The surface covered by this nanobody, on a response regulator from Bradyrhizobium, had two parts: a helix with exposed leucine and methionine side chains among aspartates, and a largely nonpolar loop leading into another helix.

Target sequence: MQGTGVTILVVEDEQLIRDMVADALSDGGFEAEVAVSGEDAVSLLQGNQTKYRALVTDINLFGKLDGWQVGHRARELNPDISVIYMTGAAADQWPAHGVPNSILLTKPFAPAQIVTAVAQLLNTGTPPAQS

Starting nanobody: EVQLVESGGGVVQPGGSLRLSCAASGFTFGLYWMYWYRQAAGIERELIASINRRGKPYYVDSVKGRFTISRDNSENTMYLQMNSLRAEDTGLYYCATDRTENGPPFLVWGQGTLVTVSS

Backbone model:
């Protein structure tokens, strides 16, 4: 049980992807917390601005906020948060709408790609050991 | 070399059933998540079901209750039992797994098996 591990916020309105990504992150040693909408995600981020080390968000979300807006809001609340976007047809929008130093995963992708992307962003400033 | 070979596709009436198989070789099958993707004409491949190393299944809402994913690690084979098929289930069905070889993980795909649901 990893109640004190690194926590990742996952924003996804489709239950399969939400459950699968959460289980994959847990297998990777992370704690996942899920939000079913952009509004819920922003509420969670506002409630504890430093709890989440990374945000994984789908772009197309039900409700008023899309994943681009969630990513920007997350960086406003926590400039150090790592951001990973999941998208199908909106990949060409990423240069204009994605936050700096984010990762875009285009569908189709494997859940293991999300785990590796999180690990990469959390360790991007740590180069491999030199000998 | 990793190889994934799908079979079991065909033409079926609405409401019918098909069982797809994915024969895997070239890796330790039981250590990897396995996936079924579907590609309708003019649309990107979409994940429809997956099964983790321990046999836990995951489904998108549109197939939940109609499709059953399973795996037989002794036969290195994954299955998709498709019941109550609908016209919108028509497409190429791919099995996939994620692999890590000296870098970020990537999907390895089979060739696909065609499912056509038509009156």
């Amino acid at each position: 049980m990893q109640g004190t591990g690194v926590t990742i916020l996952v924003v996804e309105d489709e239950q399969l992807i939400r459950d699968m990504v959460a289980d994959a992150l847990s297998d990777g040693g992370f704690e996942a917390e899920v939000a079913v909408s952009g509004e819920d995600a922003v509420s969670l981020l506002q409630g504890n601005q430093t709890k989440y080390r990374a945000l994984v968000t789908d772009i197309n979300l039900f409700g008023k906020l899309d994943g681009w807006q969630v990513g920007h809001r997350a960086r406003e609340l926590n400039p150090d948060i790592s951001v990973i976007y999941m998208t199908g047809a909106a990949a060409d929008q990423w240069p204009a709408h994605g936050v700096p130093n984010s990762i875009l995963l285009t569908k189709p992708f494997a859940p293991a790609q999300i785990v590796t992307a999180v690990a990469q962003l959390l360790n991007t400033g740590t180069p491999p050991a030199q000998s | 070399e990793v190889q994934l070979v799908e079979s079991g596709g065909g033409v079926v009436q609405p409401g019918g059933s098909l069982r797809l198989s994915c024969a895997a070789s070239g890796f330790t099958f039981g250590l990897y998540w396995m996936y079924w993707y579907r590609q309708a004409a003019g649309i990107e491949r979409e994940l429809i079901a997956s099964i983790n190393r321990r046999g836990k299944p995951y489904y998108v809402d549109s197939v939940k209750g109609r499709f059953t994913i399973s795996r037989d690690n002794s036969e290195n084979t994954m299955y998709l039992q498709m019941n109550s098929l609908r016209a919108e289930d028509t497409g190429l069905y791919y099995c996939a797994t994620d692999r890590t070889e000296n870098g970020p993980p990537f999907l390895v795909w089979g060739q696909g098996t065609l499912v056509t649901v038509s009156s």

All structures and binding changes described here were computed, not measured. Numbering runs sequentially along each chain and follows no antibody scheme.

At the start, the binder's Trp33, Leu47, Ser50 and Tyr58 gathered around target Met20. Its Lys56 formed a salt bridge with target Asp23, as did Arg53 and Arg54 with target Asp27. Binder Tyr35, Tyr37, Asp98, Pro105, Leu107 and Trp109 covered the target's second patch, between Pro108 and Thr116. In each round, a script made replacements in the parent, the best design so far.

## Round 1

Provided S50Y+Y58H+D98I was present, the binder's hold was predicted to loosen, and the parent stayed. Ser50 had touched target Met20, Tyr58 had hydrogen-bonded to target Asp23, and Asp98 had rested on target Ala110 and Ala112. The variant could not be placed reliably, so no single replacement could be blamed.

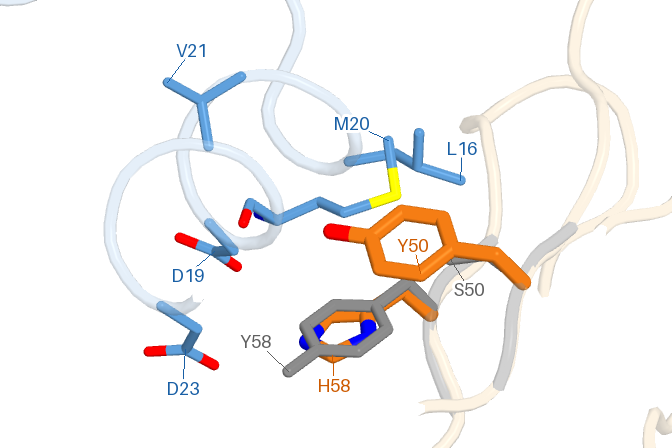
Y58H and S50Y are laid onto the parent's pose, with old side chains gray, new ones orange and target residues, including Met20 and Asp23, blue. Dashes in these pictures mark polar contacts in a single prediction; only those that persist from model to model count as bonds in the text.

## Round 2

Y32H+Y58L+R99G was classed as enhancing predicted affinity and became the parent. In CDR2, Leu58 kept the tyrosine's contacts with target Leu16, Asp19 and Met20 but gave up Asp23, hydrogen bond included. Binder Tyr35 gained target Met20, while Asp98 lost target Ala110 and Ala112, and Pro105 lost target Thr116. Binder positions 32 and 99 made no lasting contact before or after. Leucine plausibly suited the helix's nonpolar side chains, though its effect was not isolated.

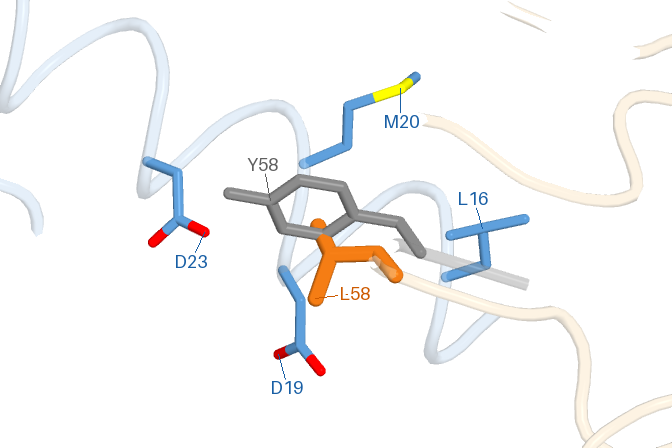
Y58L is shown with target Leu16, Asp19, Met20 and Asp23.

## Round 3

With P104L included, the binder was expected to fall far short of the parent, which was kept. Pro104 in CDR3 had no stable contact with the target, and the variant's placement was uncertain, so contacts did not explain the loss.

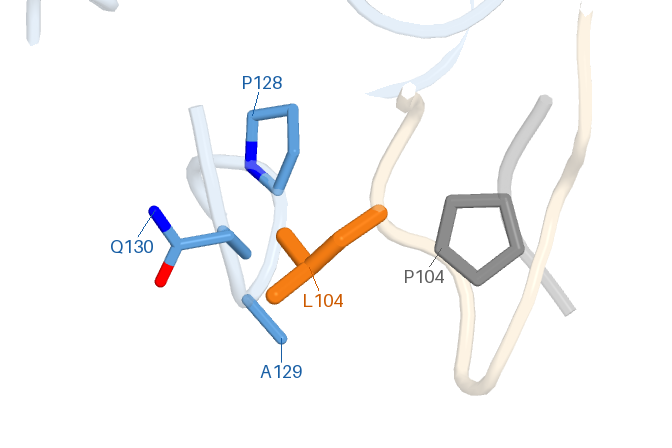
P104L is overlaid on the parent's pose near target Pro128, Ala129 and Gln130.

## Round 4

As a result of W33M+P105Y+F106Y, computed affinity dropped sharply, and the variant was discarded. Trp33 in CDR1 had spanned both target patches, touching Met20, Asp23, Ala24 and Pro111. In CDR3, Pro105 had met target Ala112 and Gln113, and Phe106 target Gln113 and Gln130. No dependable pose emerged; losing the broad tryptophan ring and crowding CDR3 were both possible causes.

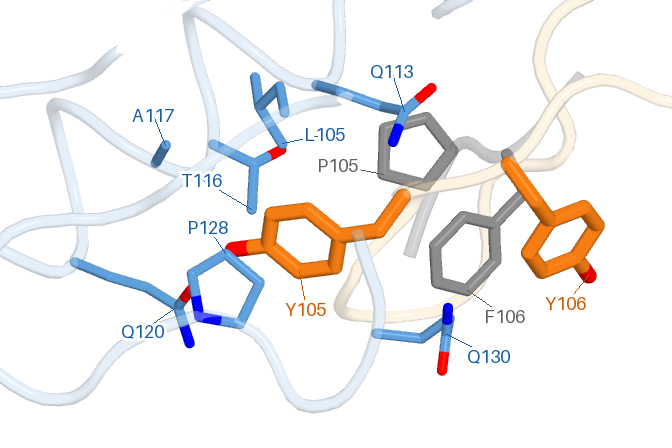
P105Y and F106Y are overlaid on the parent's pose near target Gln113, Thr116 and Gln130.

## Round 5

With W33L+R53K+P105L present, the modelled grip weakened greatly, and the parent stood. Lysine retained the charge that Arg53 had offered target Asp27, but the leucines replaced a large ring over target Met20 and a rigid proline against target Ala112 and Gln113. The new contacts could not be established, nor the effects separated.

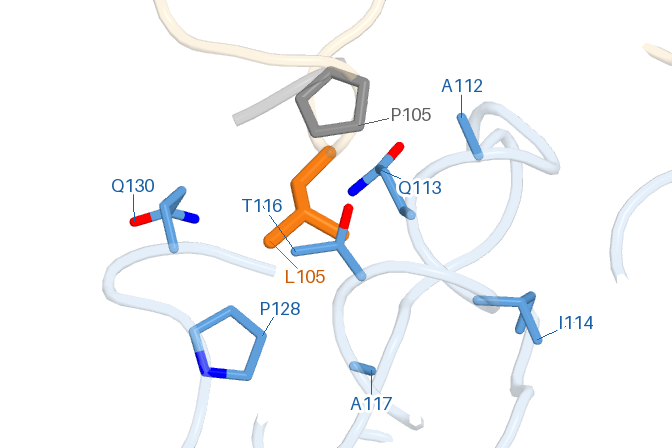
P105L is superimposed on the parent's pose beside target Ala112, Gln113 and Thr116.

## Round 6

G30S+P104L was predicted to be affinity-lowering and was dropped. Neither Gly30 in CDR1 nor Pro104 had consistently touched the target. The variant had no trustworthy pose, leaving the decline unexplained.

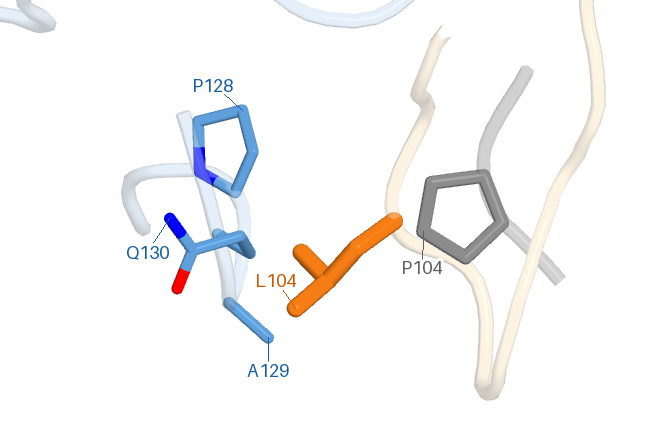
P104L is laid onto the parent's pose beside target Pro128, Ala129 and Gln130.

## Round 7

As long as T100Y+P104L was included, the binder was expected to outbind the parent, and both replacements were carried forward. Unlike the threonine, Tyr100 grazed target Ala112, while position 104 still made no steady contact. Elsewhere, binder Trp33 gained a hydrogen bond to target Asp27, and Asp98 and Pro105 recovered target Ala110 and Thr116, respectively. Since P104L alone had fared badly in the same parent, Tyr100 apparently made the difference, perhaps by changing how CDR3 sat.

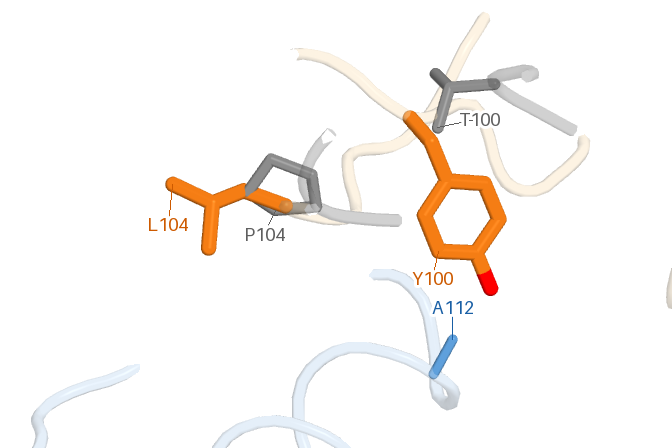
P104L and T100Y are shown with target Ala112.

## Round 8

Following N102G, predicted affinity fell steeply, so Asn102 stayed. This CDR3 residue had no persistent target contact, and the variant could not be positioned with confidence. Glycine may have made the loop too flexible, but the contacts offered no explanation.

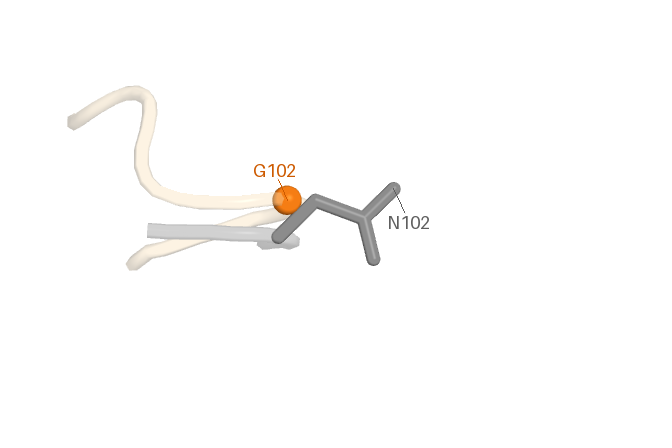
N102G is shown with no target residue near enough to draw.

## Round 9

Provided Y35V+Y59W was present, the hold was predicted to slacken, and the pair was rejected. Tyr35 had lain against target Met20 and Pro111, whereas the shorter valine only brushed Met20. Tyr59 had lightly touched target Gln15 and Leu16, and tryptophan kept only the latter. Binder Trp33 picked up target Pro111 but lost its bond to Asp27, and binder Asp98 left target Ala110. Valine was probably too small to bridge the patches, although Trp59 may have shared the blame.

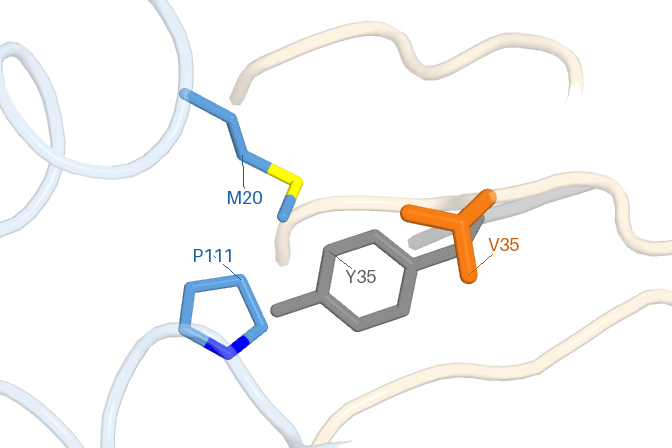
Y35V is shown with target Met20 and Pro111.

## Round 10

L58F+Y59R was modelled as strongly affinity-lowering, leaving the parent in place. Leu58 had sat against target Asp19 and Met20, with Tyr59 skimming target Gln15 and Leu16. A bulkier ring or a new charge may have fitted poorly there, but no reliable pose was available to check.

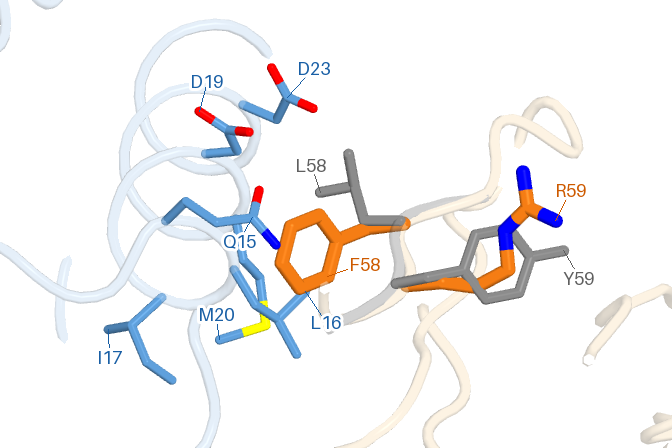
L58F and Y59R are overlaid on the parent's pose near target Gln15, Leu16, Asp19 and Met20.

## Round 11

With W33R+F106W+L107I included, the binder was expected to trail the parent by a wide margin, and it was set aside. Its binding position was unresolved. Arginine put a charge where Trp33 had covered target Met20 and Ala24, a plausible penalty. However, the replacements also altered Leu107, which had lain along target Pro108, Phe109 and Ala110, and the peripheral Phe106.

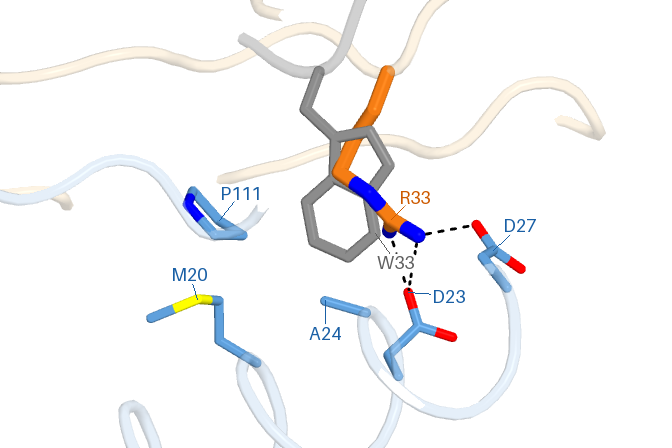
W33R is shown with target Met20, Asp23, Ala24, Asp27 and Pro111.

## Round 12

As a result of F106S, computed affinity decreased greatly, and Phe106 was retained. The ring had only grazed target Ala110 and Gln113, yet the serine variant had no convincing pose. Such light contacts hardly explained the loss, suggesting that the ring supported the shape of CDR3.

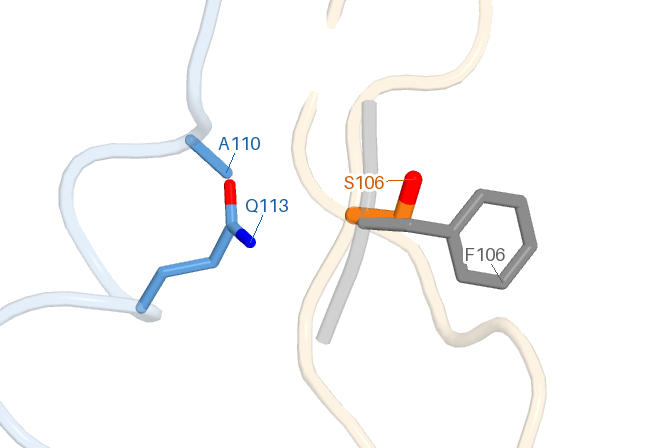
F106S is shown with target Ala110 and Gln113.

## Round 13

Once E101I was present, the hold was predicted to tighten, and this variant became the parent. Neither side chain made steady contact with the target, so the interface gave no direct explanation. Removing a negative charge may have helped against an acidic surface, or isoleucine may have favored a useful CDR3 conformation.

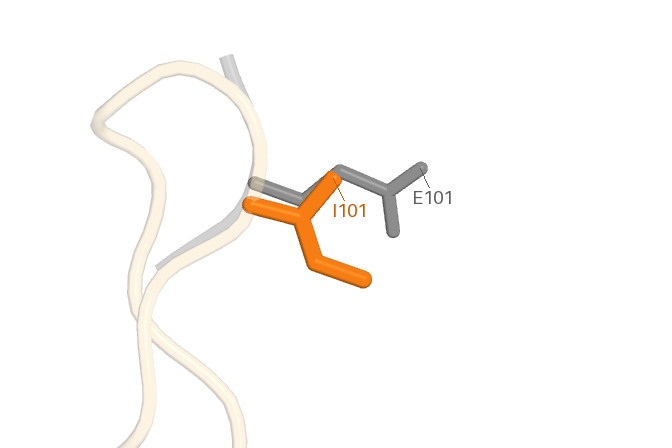
E101I is shown with no target residue within drawing range.

## Round 14

L58Y+P105D was classed as greatly lowering predicted affinity and was not kept. Tyr58 added target Leu16 and a hydrogen bond with Asp23 to the leucine's contacts, while binder Leu47 lost Leu16. Asp105 still touched target Ala112 and Gln113, and exchanged packing against Thr116 for a hydrogen bond. The new bonds may not have repaid the cost of losing proline's rigidity and partly burying a charge.

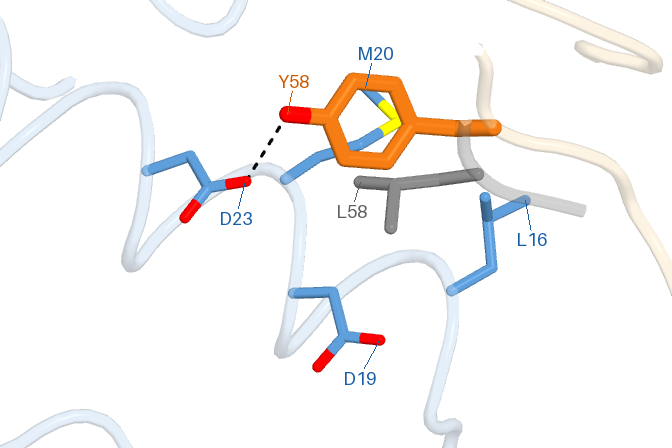
L58Y is shown with target Leu16, Asp19, Met20 and Asp23.

## Round 15

As long as it carried W33A+Y59L+D98F, the binder was expected to bind far more weakly than the parent, which remained. Alanine removed the ring that had covered target Met20, Asp23, Ala24 and Pro111 and bonded to Asp27. Binder Tyr59 and Asp98 had made only glancing contacts, so W33A was the likeliest cause, though it was not isolated and the pose was uncertain.

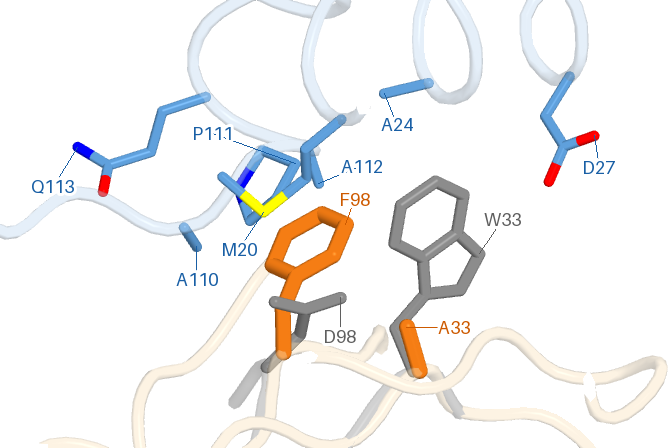
D98F and W33A are superimposed on the parent's pose near target Met20, Ala24, Ala110 and Pro111.

## Round 16

With S50Y+R54N+D98I, modelled affinity declined sharply, and the variant was abandoned. Where Ser50 had merely brushed target Met20, Tyr50 pressed against Leu16 and Met20 and hydrogen-bonded to Asp23. Binder Leu47 gained target Ile17, but Trp33 lost target Met20, and Leu58 lost target Asp19 and Met20. Asn54 gave up a faint contact with target Asp27, while Ile98 settled onto target Ala110 and Pro111. Tyrosine may have displaced better-fitting neighbors, consistent with round 1, although D98I accompanied it both times.

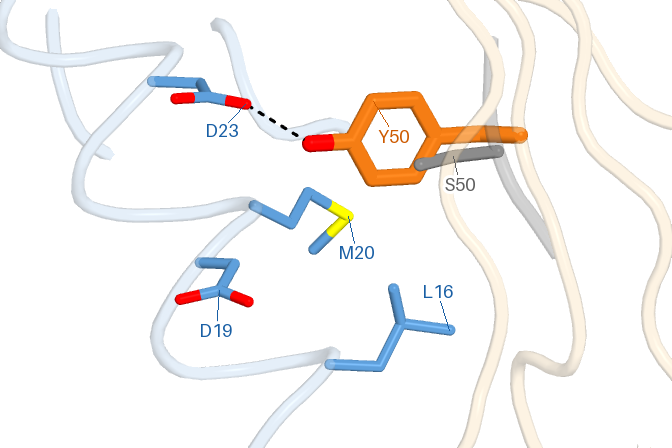
S50Y is shown with target Leu16, Asp19, Met20 and Asp23.

## Round 17

Provided G30S+R53D was present, the grip was predicted to strengthen, and both replacements entered the parent. Binder position 30 remained without a stable contact. Asp53 exchanged a salt bridge with target Asp27 for a nearby like charge, which would normally repel. The contacts did not explain the gain, and neither replacement was tested alone.

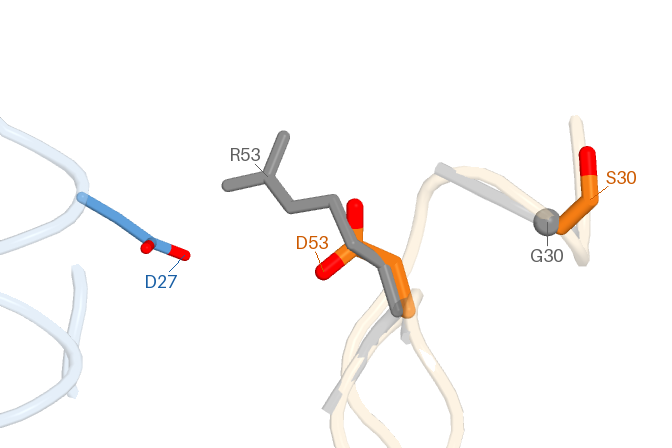
R53D and G30S are shown with target Asp27.

## Round 18

H32S+L58Y was computed to be affinity-lowering, so the parent was kept. Binder position 32 had no lasting contact either way. Tyr58 retained target Asp19 and Met20 and again hydrogen-bonded to Asp23, while target Gln15 traded a bond with the backbone of binder Tyr59 for one with Lys64. As in round 14, restoring tyrosine accompanied a loss, suggesting that leucine fitted better.

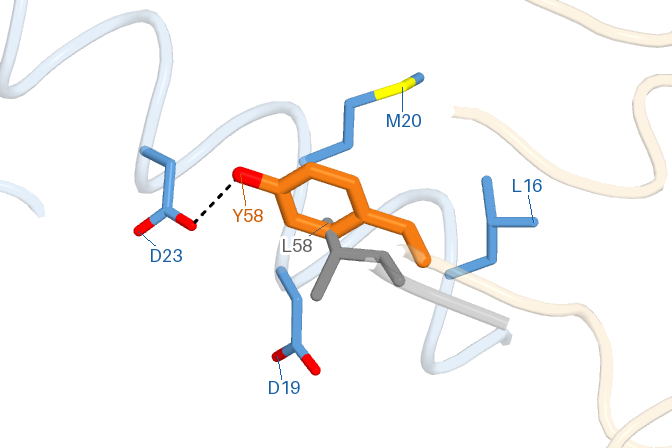
L58Y appears beside target Leu16, Asp19, Met20 and Asp23.

## The resulting design

The best design came from round 17. It carried G30S+Y32H+R53D+Y58L+R99G+T100Y+E101I+P104L and was predicted to bind far better than the start, with a confidently modelled interface.

Final sequence: EVQLVESGGGVVQPGGSLRLSCAASGFTFSLHWMYWYRQAAGIERELIASINDRGKPLYVDSVKGRFTISRDNSENTMYLQMNSLRAEDTGLYYCATDGYINGLPFLVWGQGTLVTVSS

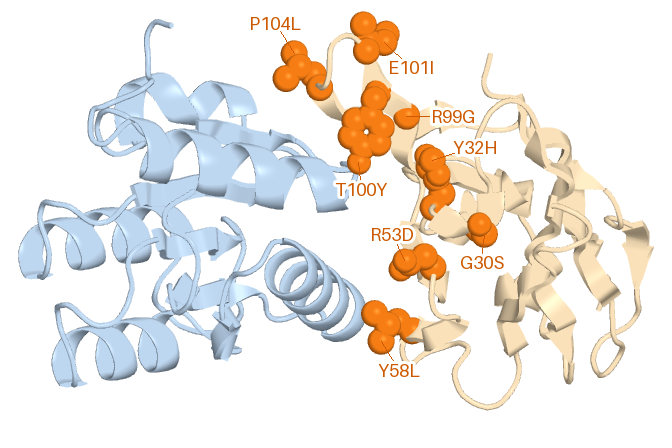
The whole complex shows the target in pale blue and the binder in pale orange, with side chains changed from the start as orange spheres.

## What the predictions favored

The predictions favored nonpolar cover around target Met20: large aromatics at binder positions 33 and 35, both also reaching target Pro111, leucines at binder positions 47 and 58, and a small residue at 50. Along the helix's acidic edge, binder Arg54 and Lys56 paired with target Asp27 and Asp23, though position 53 did not need a positive charge. On the second patch, binder Tyr37, Leu107 and Trp109 covered target Pro108, and the compact Pro105 met target Ala112, Gln113 and Thr116.

The models disfavored variants that replaced binder Trp33 or Pro105, shrank Tyr35, or introduced aromatics at 50 or 58, although all that evidence came from combined replacements. Extra hydrogen bonds to target Asp23 did not rescue such variants. Single replacements supported Ile101, Asn102 and Phe106 in CDR3, so residues with little or no target contact were not safe to treat as interchangeable.